The target is a DNA polymerase from an Anaerolineae bacterium, and the sequence used here may represent a single domain. The site is a largely helical surface, with a few loop residues, that mixes aromatic and aliphatic side chains with polar ones. The binder is a nanobody. All structures and changes in binding are computed predictions, not laboratory measurements.

Target sequence: MSTALELGRTGWQSYLEAAKALPDLPPIAPEDEIVRDDLVRRAREFASMLKERFDVDRVILFGSLVHSAWFTPDSDVDLAVEGLSGSDYWLAWRLMEDAFPGRSVDLVDLAEVSDSLRVTIETHGERL

Starting nanobody: EVQLVESGGGLVQAGGSLRLSCVASGINIRDSLVAWYRQPPGNERDWVATIIDDDTEYADSVKGRFTVSRDNAKNTLYLQMNSLEPEDTATYYCWDLFHQIWGQGTLVTVSS

Here is the predicted structure of the unmutated complex.
């Protein structure tokens, strides 16, 4: 199995779940916006740690944390990285789980995803 | 301006087939997530089908009967609907997840 499939199951999962949850998602509630803002802040801090410790090239936040239209308090934290391989990838994934306890995380390797997913993440994600 | 235009709807006998088209402009369908939905008369809009890369996903009610596809060169998403049933009667829409834009819809009526 490819590294991306093994580690993240599918990089498309949050986008697919958003499509299935339609139609009319309401505007994000103020209390949910606070949760989302906190998660985004923590994702930026984690991205900084990845860049320092593992010298990664890019970290991109994607999925529901970026797209408030389908964010919920239980939303996953989805990060895409470039420049992280081998045992460092596994360690980074474990550190991500520790940084977001009790919450599902997805750490996607930009080099291993399909061209279509890579373009989607680069176009619609938030570079950290 | 981003626009999605559905076409191909109409009246068809149960057991028949129709092919719907969703033509996108102002976006590149390859770089966005555009999927099919339907709204039966008097009911809420439901997800029908999505295509991502070469992977397809379908609502259980249409699996084995409907096929979603796209032509990136024509910037068009398709829905091939076979073995149509009266319960498939609905206005069919495509929707762009990232721009949160619906098309105008195309009506499919399946008579018994």
């Amino acid at each position: 199995m490819s590294t991306a499939l093994e580690l993240g199951r599918t990089g498309w999962q949050s986008y697919l779940e958003a499509a299935k949850a339609l139609p009319d998602l309401p505007p994000i509630a103020p209390e949910d916006e606070i949760v989302r803002d906190d998660l985004v802040r923590r994702a930026r801090e984690f991205a900084s740690m990845l860049k320092e410790r593992f010298d990664v090239d890019r970290v991109i936040l994607f999925g529901s944390l970026v797209h408030s239209a389908w964010f919920t308090p239980d939303s996953d934290v989805d990060l895409a990285v470039e420049g992280l391989s081998g045992s460092d990838y596994w360690l980074a994934w474990r550190l991500m789980e520790d940084a977001f306890p009790g919450r599902s995380v997805d750490l996607v390797d930009l080099a291993e995803v399909s061209d279509s997913l890579r373009v989607t993440i680069e176009t619609h994600g938030e570079r950290l | 301006e981003v626009q999605l235009v559905e076409s191909g709807g109409g009246l068809v006998q149960a057991g028949g087939s129709l092919r719907l088209s969703c033509v996108a402009s102002g976006i590149n369908i390859r770089d966005s997530l555009v999927a099919w939905y339907r709204q039966p008369p008097g009911n809420e809009r439901d997800w029908v089908a999505t295509i991502i890369d070469d992977d397809t996903e379908y609502a259980d009610s249409v699996k084995g009967r409907f096929t979603v596809s796209r032509d990136n060169a024509k910037n068009t998403l398709y829905l091939q609907m076979n073995s149509l049933e009266p319960e498939d009667t609905a206005t069919y829409y495509c929707w762009d997840l990232f721009h949160q834009i619906w098309g105008q819809g195309t009506l499919v009526t399946v008579s018994s």

Residues are numbered sequentially along each chain, not by an antibody scheme. In the starting model, which serves as the first lead, CDR1 meets target Y15, V119 and H124, and CDR2 meets target W12, L16, S114 and S116. CDR3 lies against a patch that includes target Y15 and W70, while framework residues cover the target stretch from A19 to P23.

## Round 1: T50H and D53M

With T50H and D53M installed in CDR2, the nanobody is predicted to be an inferior binder. In the current lead, T50 rests on target L16, and D53 hydrogen-bonds to target S114 and touches S116. Histidine adds bulk and methionine removes a carboxylate, but the variant cannot be placed reliably, so neither effect is established as the cause. Both mutations are dropped.

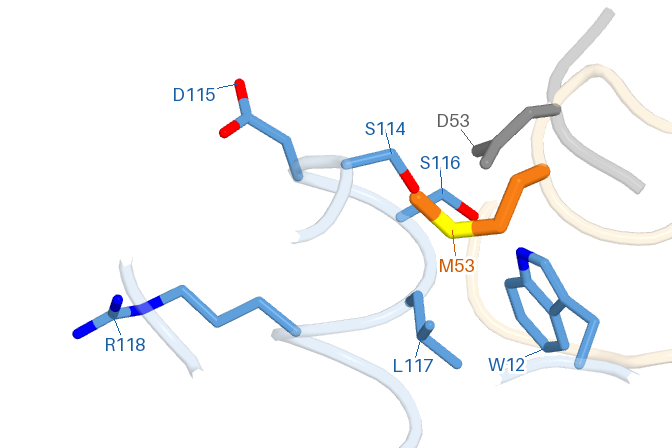
D53M overlaid on the lead's pose near target W12, S114 and S116, with the old side chain gray, the new one orange and target residues blue. These views use one predicted model apiece and draw its polar contacts as dashes; the discussion ignores those that don't recur across predictions.

## Round 2: L33M and I52V

The likely effect of L33M and I52V is that binding gets weaker. In the current lead, CDR1 residue L33 contacts target Y15, and CDR2 residue I52 contacts target W12 and L16. Both replacements are hydrophobic but differ in shape from the originals. No dependable binding geometry emerges to explain the loss, and the pair is discarded.

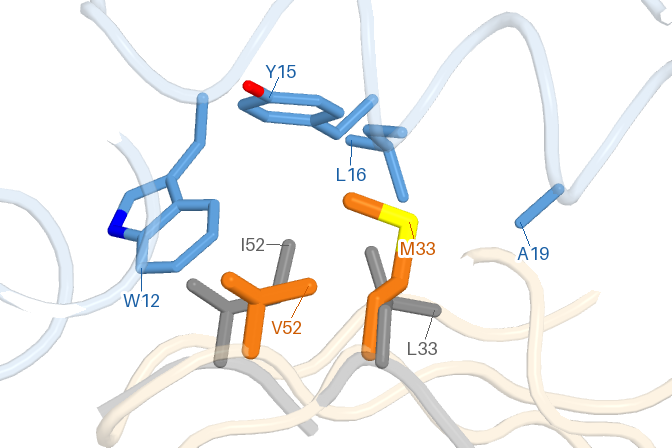
L33M and I52V overlaid on the lead's pose, with target W12, Y15, L16 and A19.

## Round 3: F98M

With F98M in place, the binder is predicted to underperform the current lead. F98 in CDR3 sits among target Y15, H67, W70, T120 and H124. The variant's placement is uncertain, but a flexible methionine plausibly fills this largely aromatic pocket less well than a flat ring. F98 stays.

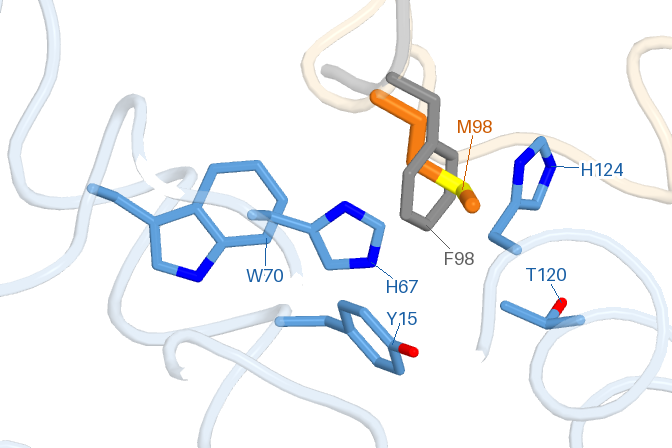
F98M overlaid on the lead's pose, with target Y15, H67, W70, T120 and H124.

## Round 4: L33M

With L33M alone installed, the nanobody is expected to be an equivalent binder. Methionine keeps the contact with target Y15 and also reaches L16, while binder R30 gains a backbone hydrogen bond to target S116. These additions bring no clear benefit, so L33 is retained. L33M by itself does not reproduce the loss in round 2.

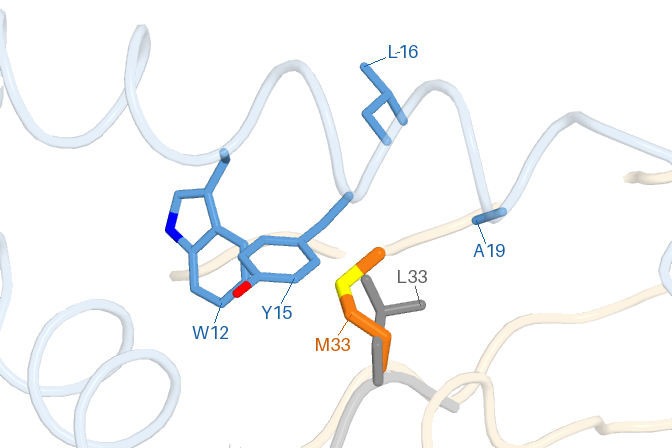
L33M with target W12, Y15, L16 and A19.

## Round 5: L33I and E57P

The predicted effect of L33I and E57P is weaker binding. Isoleucine moves a branch closer to the backbone beside target Y15. Proline replaces a CDR2 glutamate that lies against target L16, and may also distort the local backbone. Without a reliable model of the complex, these possibilities remain unresolved, and neither mutation is kept.

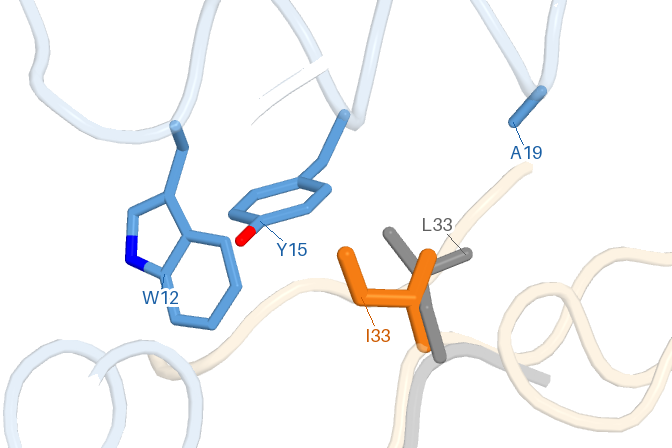
L33I overlaid on the lead's pose, with target W12, Y15 and A19.

## Round 6: D31T

With D31T in CDR1, the modelled binder appears to match the current lead. Threonine still touches target V119, and the backbone hydrogen bond at this position shifts from target H124 to T120. Binder L33 and W95 both pick up target A19. The negative charge at position 31 seems dispensable, but the lead is unchanged.

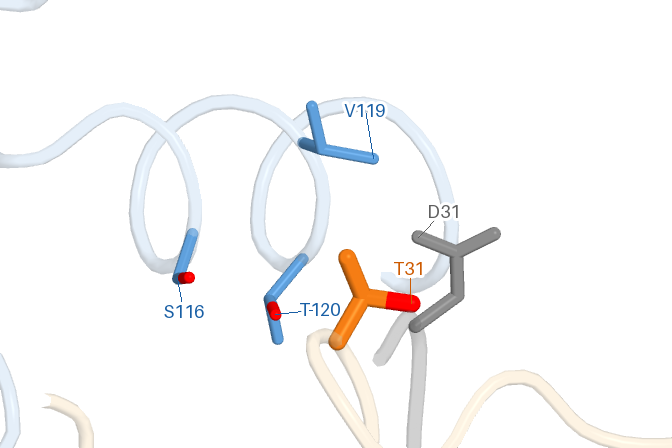
D31T with target S116, V119 and T120.

## Round 7: L33F and D53S

With L33F and D53S installed, the nanobody is predicted to bind about as well as the current lead. F33 extends beyond target Y15 to W12 and A19, whereas the shorter S53 loses the hydrogen bond to target S114 and only grazes the surface. Added packing may offset a lost polar contact, or both mutations may be neutral. Neither is adopted.

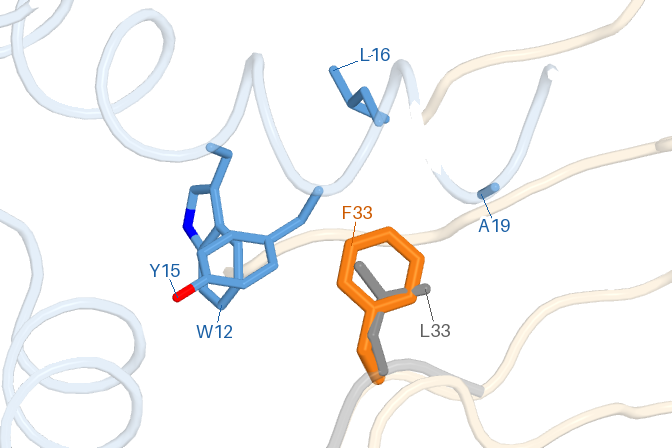
L33F with target W12, Y15, L16 and A19.

## Round 8: D55I

The likely effect of D55I is that binding gets stronger. D55 in CDR2 has no consistent partner, whereas isoleucine lies against target R9 and W12. Covering the indole and the aliphatic part of the arginine plausibly explains the predicted gain. Elsewhere, binder Y37 gains a hydrogen bond to the backbone of target K20, while I52 and F98 lose contact with target L16 and H67, respectively. This variant becomes the current lead.

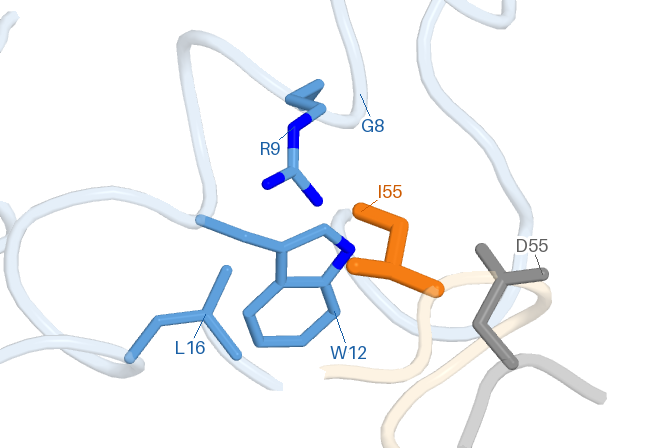
D55I with target G8, R9, W12 and L16.

## Round 9: L33F and F98N

With L33F and F98N in place, the binder is predicted to fall far short of the current lead. L33F enlarges the side chain facing target Y15, and F98N puts a small polar amide where a ring met target Y15, W70, T120 and H124. The variant has no trustworthy placement. Rounds 3 and 7 make loss of the ring the likelier cause, although it is not isolated here. Both mutations are dropped.

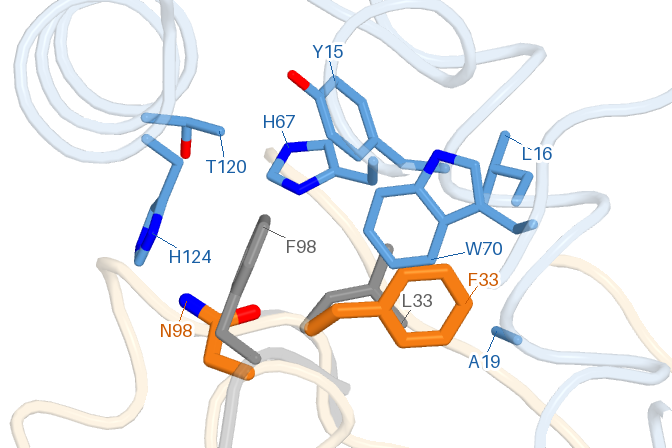
F98N and L33F overlaid on the lead's pose, with target Y15, H67, W70, T120 and H124.

## Round 10: R30M and T50N

With R30M and T50N installed, the nanobody is expected to be a far inferior binder. R30 in CDR1 only brushes target S116, while T50 sits against target L16. Asparagine lacks threonine's methyl group and may suit that leucine poorly, but the complex is too uncertain to assign the loss to either mutation. The current lead stands.

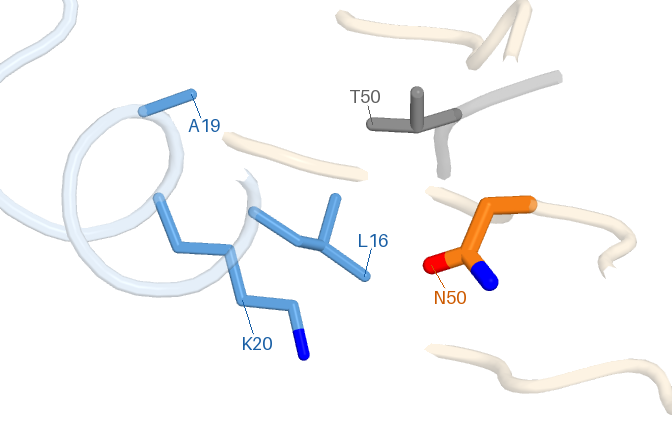
T50N with target L16, A19 and K20.

## Round 11: N28D and D31Y

The computed effect of N28D and D31Y, both in CDR1, is stronger binding. Position 28 makes no stable contact in either form. In the current lead, D31 hydrogen-bonds to target S116 and touches V119; Y31 packs against both and forms a backbone hydrogen bond to target T120.

Binder F98 also regains target H67. Against this, Y37 loses its bond to target K20, W95 loses target P23, and binder E44 approaches the like-charged target D24. Broader packing by the tyrosine is a plausible source of the net gain, though N28D may contribute. Both mutations are carried forward.

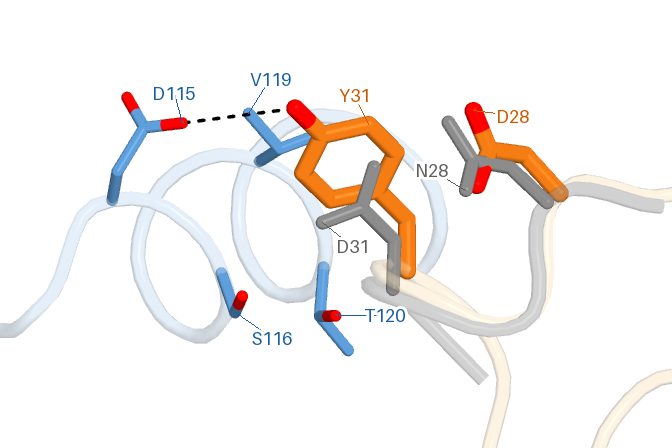
D31Y and N28D with target D115, S116, V119 and T120.

## Round 12: I55H

With I55H in place, the modelled binder appears to underperform the current lead. In that lead, I55 rests on target W12 and L16, whereas the more polar histidine only skims L16. Binder R30 loses a backbone hydrogen bond to target S116, and new contacts by Y31, L33 and I52 do not compensate. The result supports a role for nonpolar packing on target W12, and I55 stays.

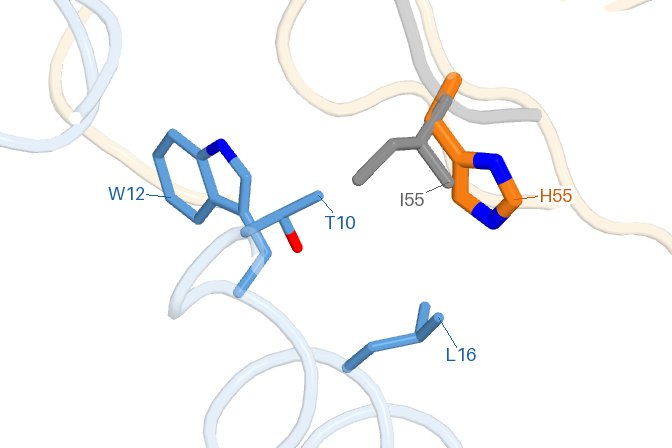
I55H with target T10, W12 and L16.

## Round 13: Y31R and E57D

With Y31R and E57D installed, the nanobody is predicted to be a much poorer binder. R31 keeps target V119 but loses the packing on S116 and the backbone bond to T120. In the current lead, E57 forms salt bridges with target R9 and K20 and touches L16; the shorter aspartate retains only the K20 bridge, suggesting that reach matters as well as charge. Binder R30 and T50 also lose contacts. Either mutation could account for the decline, and both are rejected.

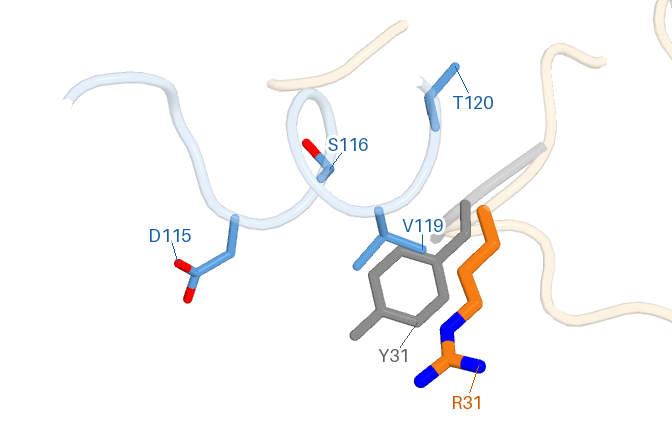
Y31R with target D115, S116, V119 and T120.

## Round 14: H99D

The expected effect of H99D is that binding gets neither stronger nor weaker. Although this CDR3 position adjoins binder F98, neither histidine nor aspartate engages the target consistently, which probably explains the tolerance for added charge. H99 is retained.

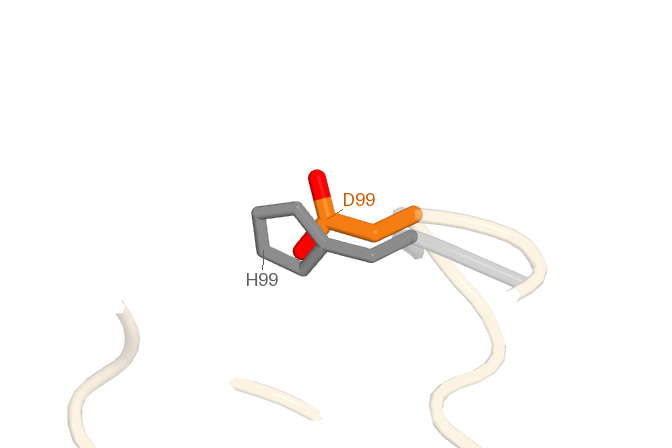
H99D, with no target residue near enough to be shown.

## Round 15: I52V and Q100D

With I52V and Q100D in place, the binder is predicted to outbind the current lead. The smaller V52 touches both target W12 and L16, where I52 in the lead meets only W12. In CDR3, Q100 grazes target A69 and W70, while D100 has no regular partner.

Neighbouring contacts rearrange. Binder Y31 gains a backbone hydrogen bond to target H124, L33 reaches target W70, and W47 reaches target A19. Meanwhile, L97 leaves target Y15 and W70, and R30 loses its bond to target S116. The gain may reflect this overall reseating and cannot be credited to one mutation. I52V was also part of the unfavorable pair in round 2, so context may matter. Both mutations enter the lead.

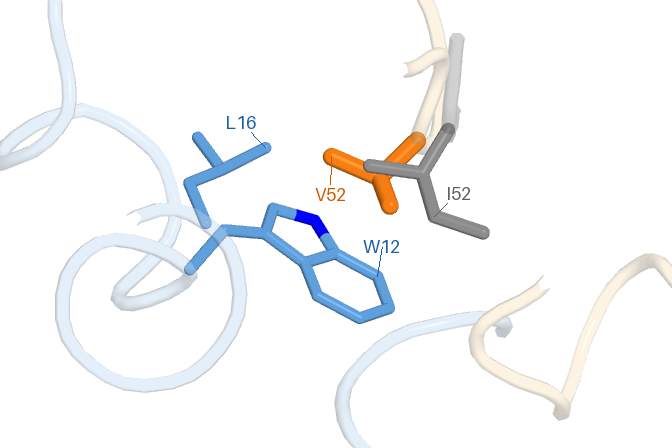
I52V with target W12 and L16.

## Round 16: D53N and T56V

With D53N and T56V installed in CDR2, the nanobody is expected to bind far less well. In the current lead, D53 hydrogen-bonds to target W12, S114 and S116, while T56 has no lasting contact. Asparagine removes the charge and replaces an acceptor with a donor, which could upset that network. However, the variant cannot be positioned with confidence, T56V may affect the loop, and D53S was tolerated alongside L33F in an earlier background. Neither mutation is kept.

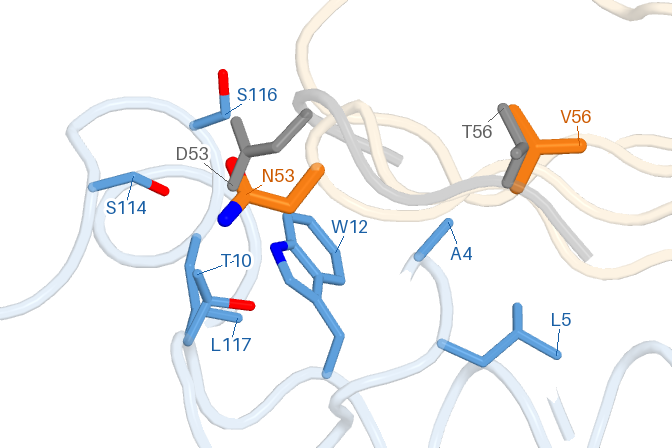
D53N and T56V overlaid on the lead's pose, with target L5, W12, S114 and S116.

## Round 17: V52Y and I55L

The predicted effect of V52Y and I55L is that binding gets weaker. Y52 still covers target W12 and L16, but L55 loses the contacts that I55 makes with target L5, R9 and W12. Among other shifts, binder D53 loses its hydrogen bond to target S116. The bulky tyrosine may displace the loop, or leucine may fit less well despite being similarly hydrophobic. The pair is discarded.

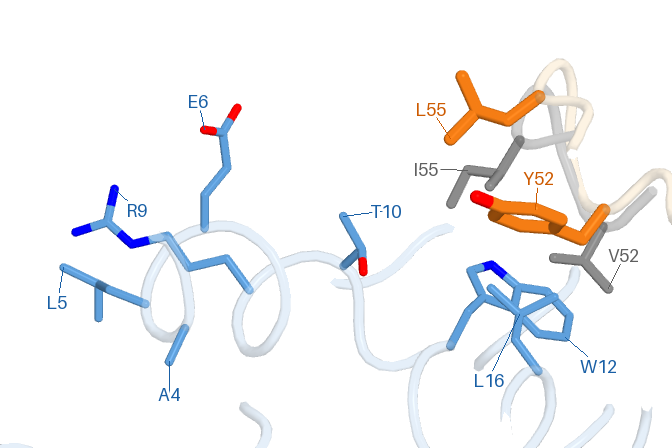
V52Y and I55L with target L5, R9, W12 and L16.

## Round 18: R30E

With R30E in place, the binder is computed to match the current lead. R30 lightly touches target S116 and T120, and glutamate only brushes S116. Binder Y31 loses its backbone bond to target H124 at no evident cost. Tolerance of a charge reversal suggests a peripheral side chain, and R30 remains.

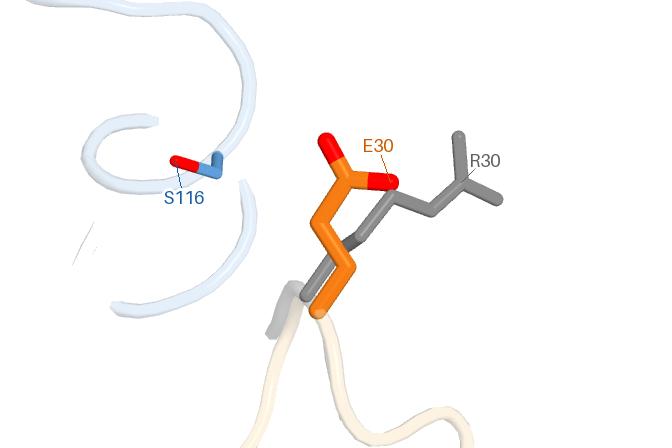
R30E with target S116.

## Round 19: S32I

With S32I installed in CDR1, the nanobody is predicted to be an inferior binder. S32 makes only glancing contact with target T120, and isoleucine makes no consistent contact. The flanking Y31 and L33 lose target H124 and W70, respectively, and W47 loses target A19, although L97 regains target Y15 and W70. The larger side chain may act indirectly by shifting CDR1. The mutation is not adopted.

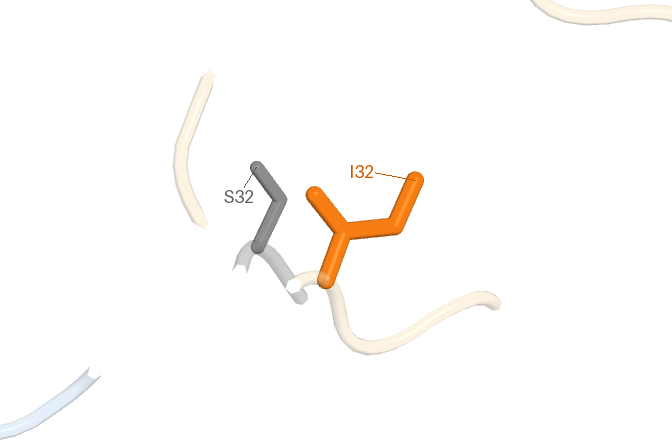
S32I, with no target residue near enough to be shown.

## Final design and target preferences

The best design is the lead from round 15, carrying N28D, D31Y, I52V, D55I and Q100D. It is predicted to bind far better than the starting nanobody, with moderate confidence in the modelled interface.

Final sequence: EVQLVESGGGLVQAGGSLRLSCVASGIDIRYSLVAWYRQPPGNERDWVATIVDDITEYADSVKGRFTVSRDNAKNTLYLQMNSLEPEDTATYYCWDLFHDIWGQGTLVTVSS

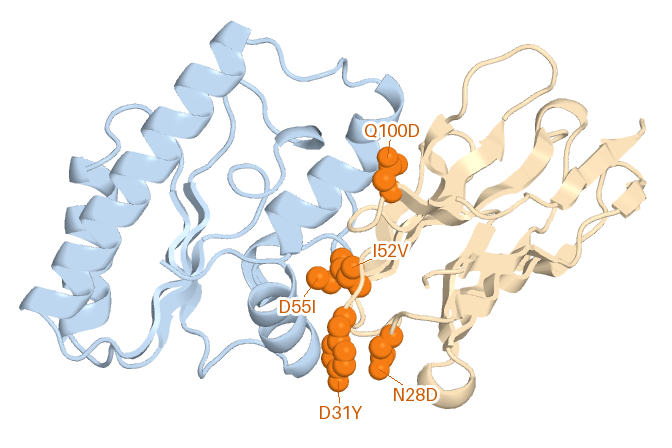
The final complex, with the target pale blue, the binder pale orange and side chains that differ from the start as orange spheres.

The predictions favor an aromatic ring at binder position 98, set among target Y15, H67, W70, T120 and H124. They also favor compact, β-branched side chains in CDR2: T50 on target L16, V52 on target W12 and L16, and I55 on target L5, R9 and W12. Of the retained mutations, only D55I shows its benefit in isolation.

Around these contacts, the favored design has D53 hydrogen-bonding to target W12, S114 and S116, a glutamate at 57 reaching target L16, and a tyrosine at 31 covering target S116 and V119. Position 33 accepts more than one hydrophobic shape against target Y15. Binder Y37, W47, W95 and L97 cover the target stretch from A19 to P23, although their alternatives are untested.

The predictions disfavor removing the ring at 98, placing aspartate or histidine at 55, and introducing isoleucine at 32. On the weaker evidence of paired mutations, they also caution against histidine or asparagine at 50, methionine or asparagine at 53, proline or aspartate at 57, arginine at 31, and tyrosine at 52 combined with leucine at 55. Adding negative charge at peripheral positions 30 and 99 offers no predicted advantage.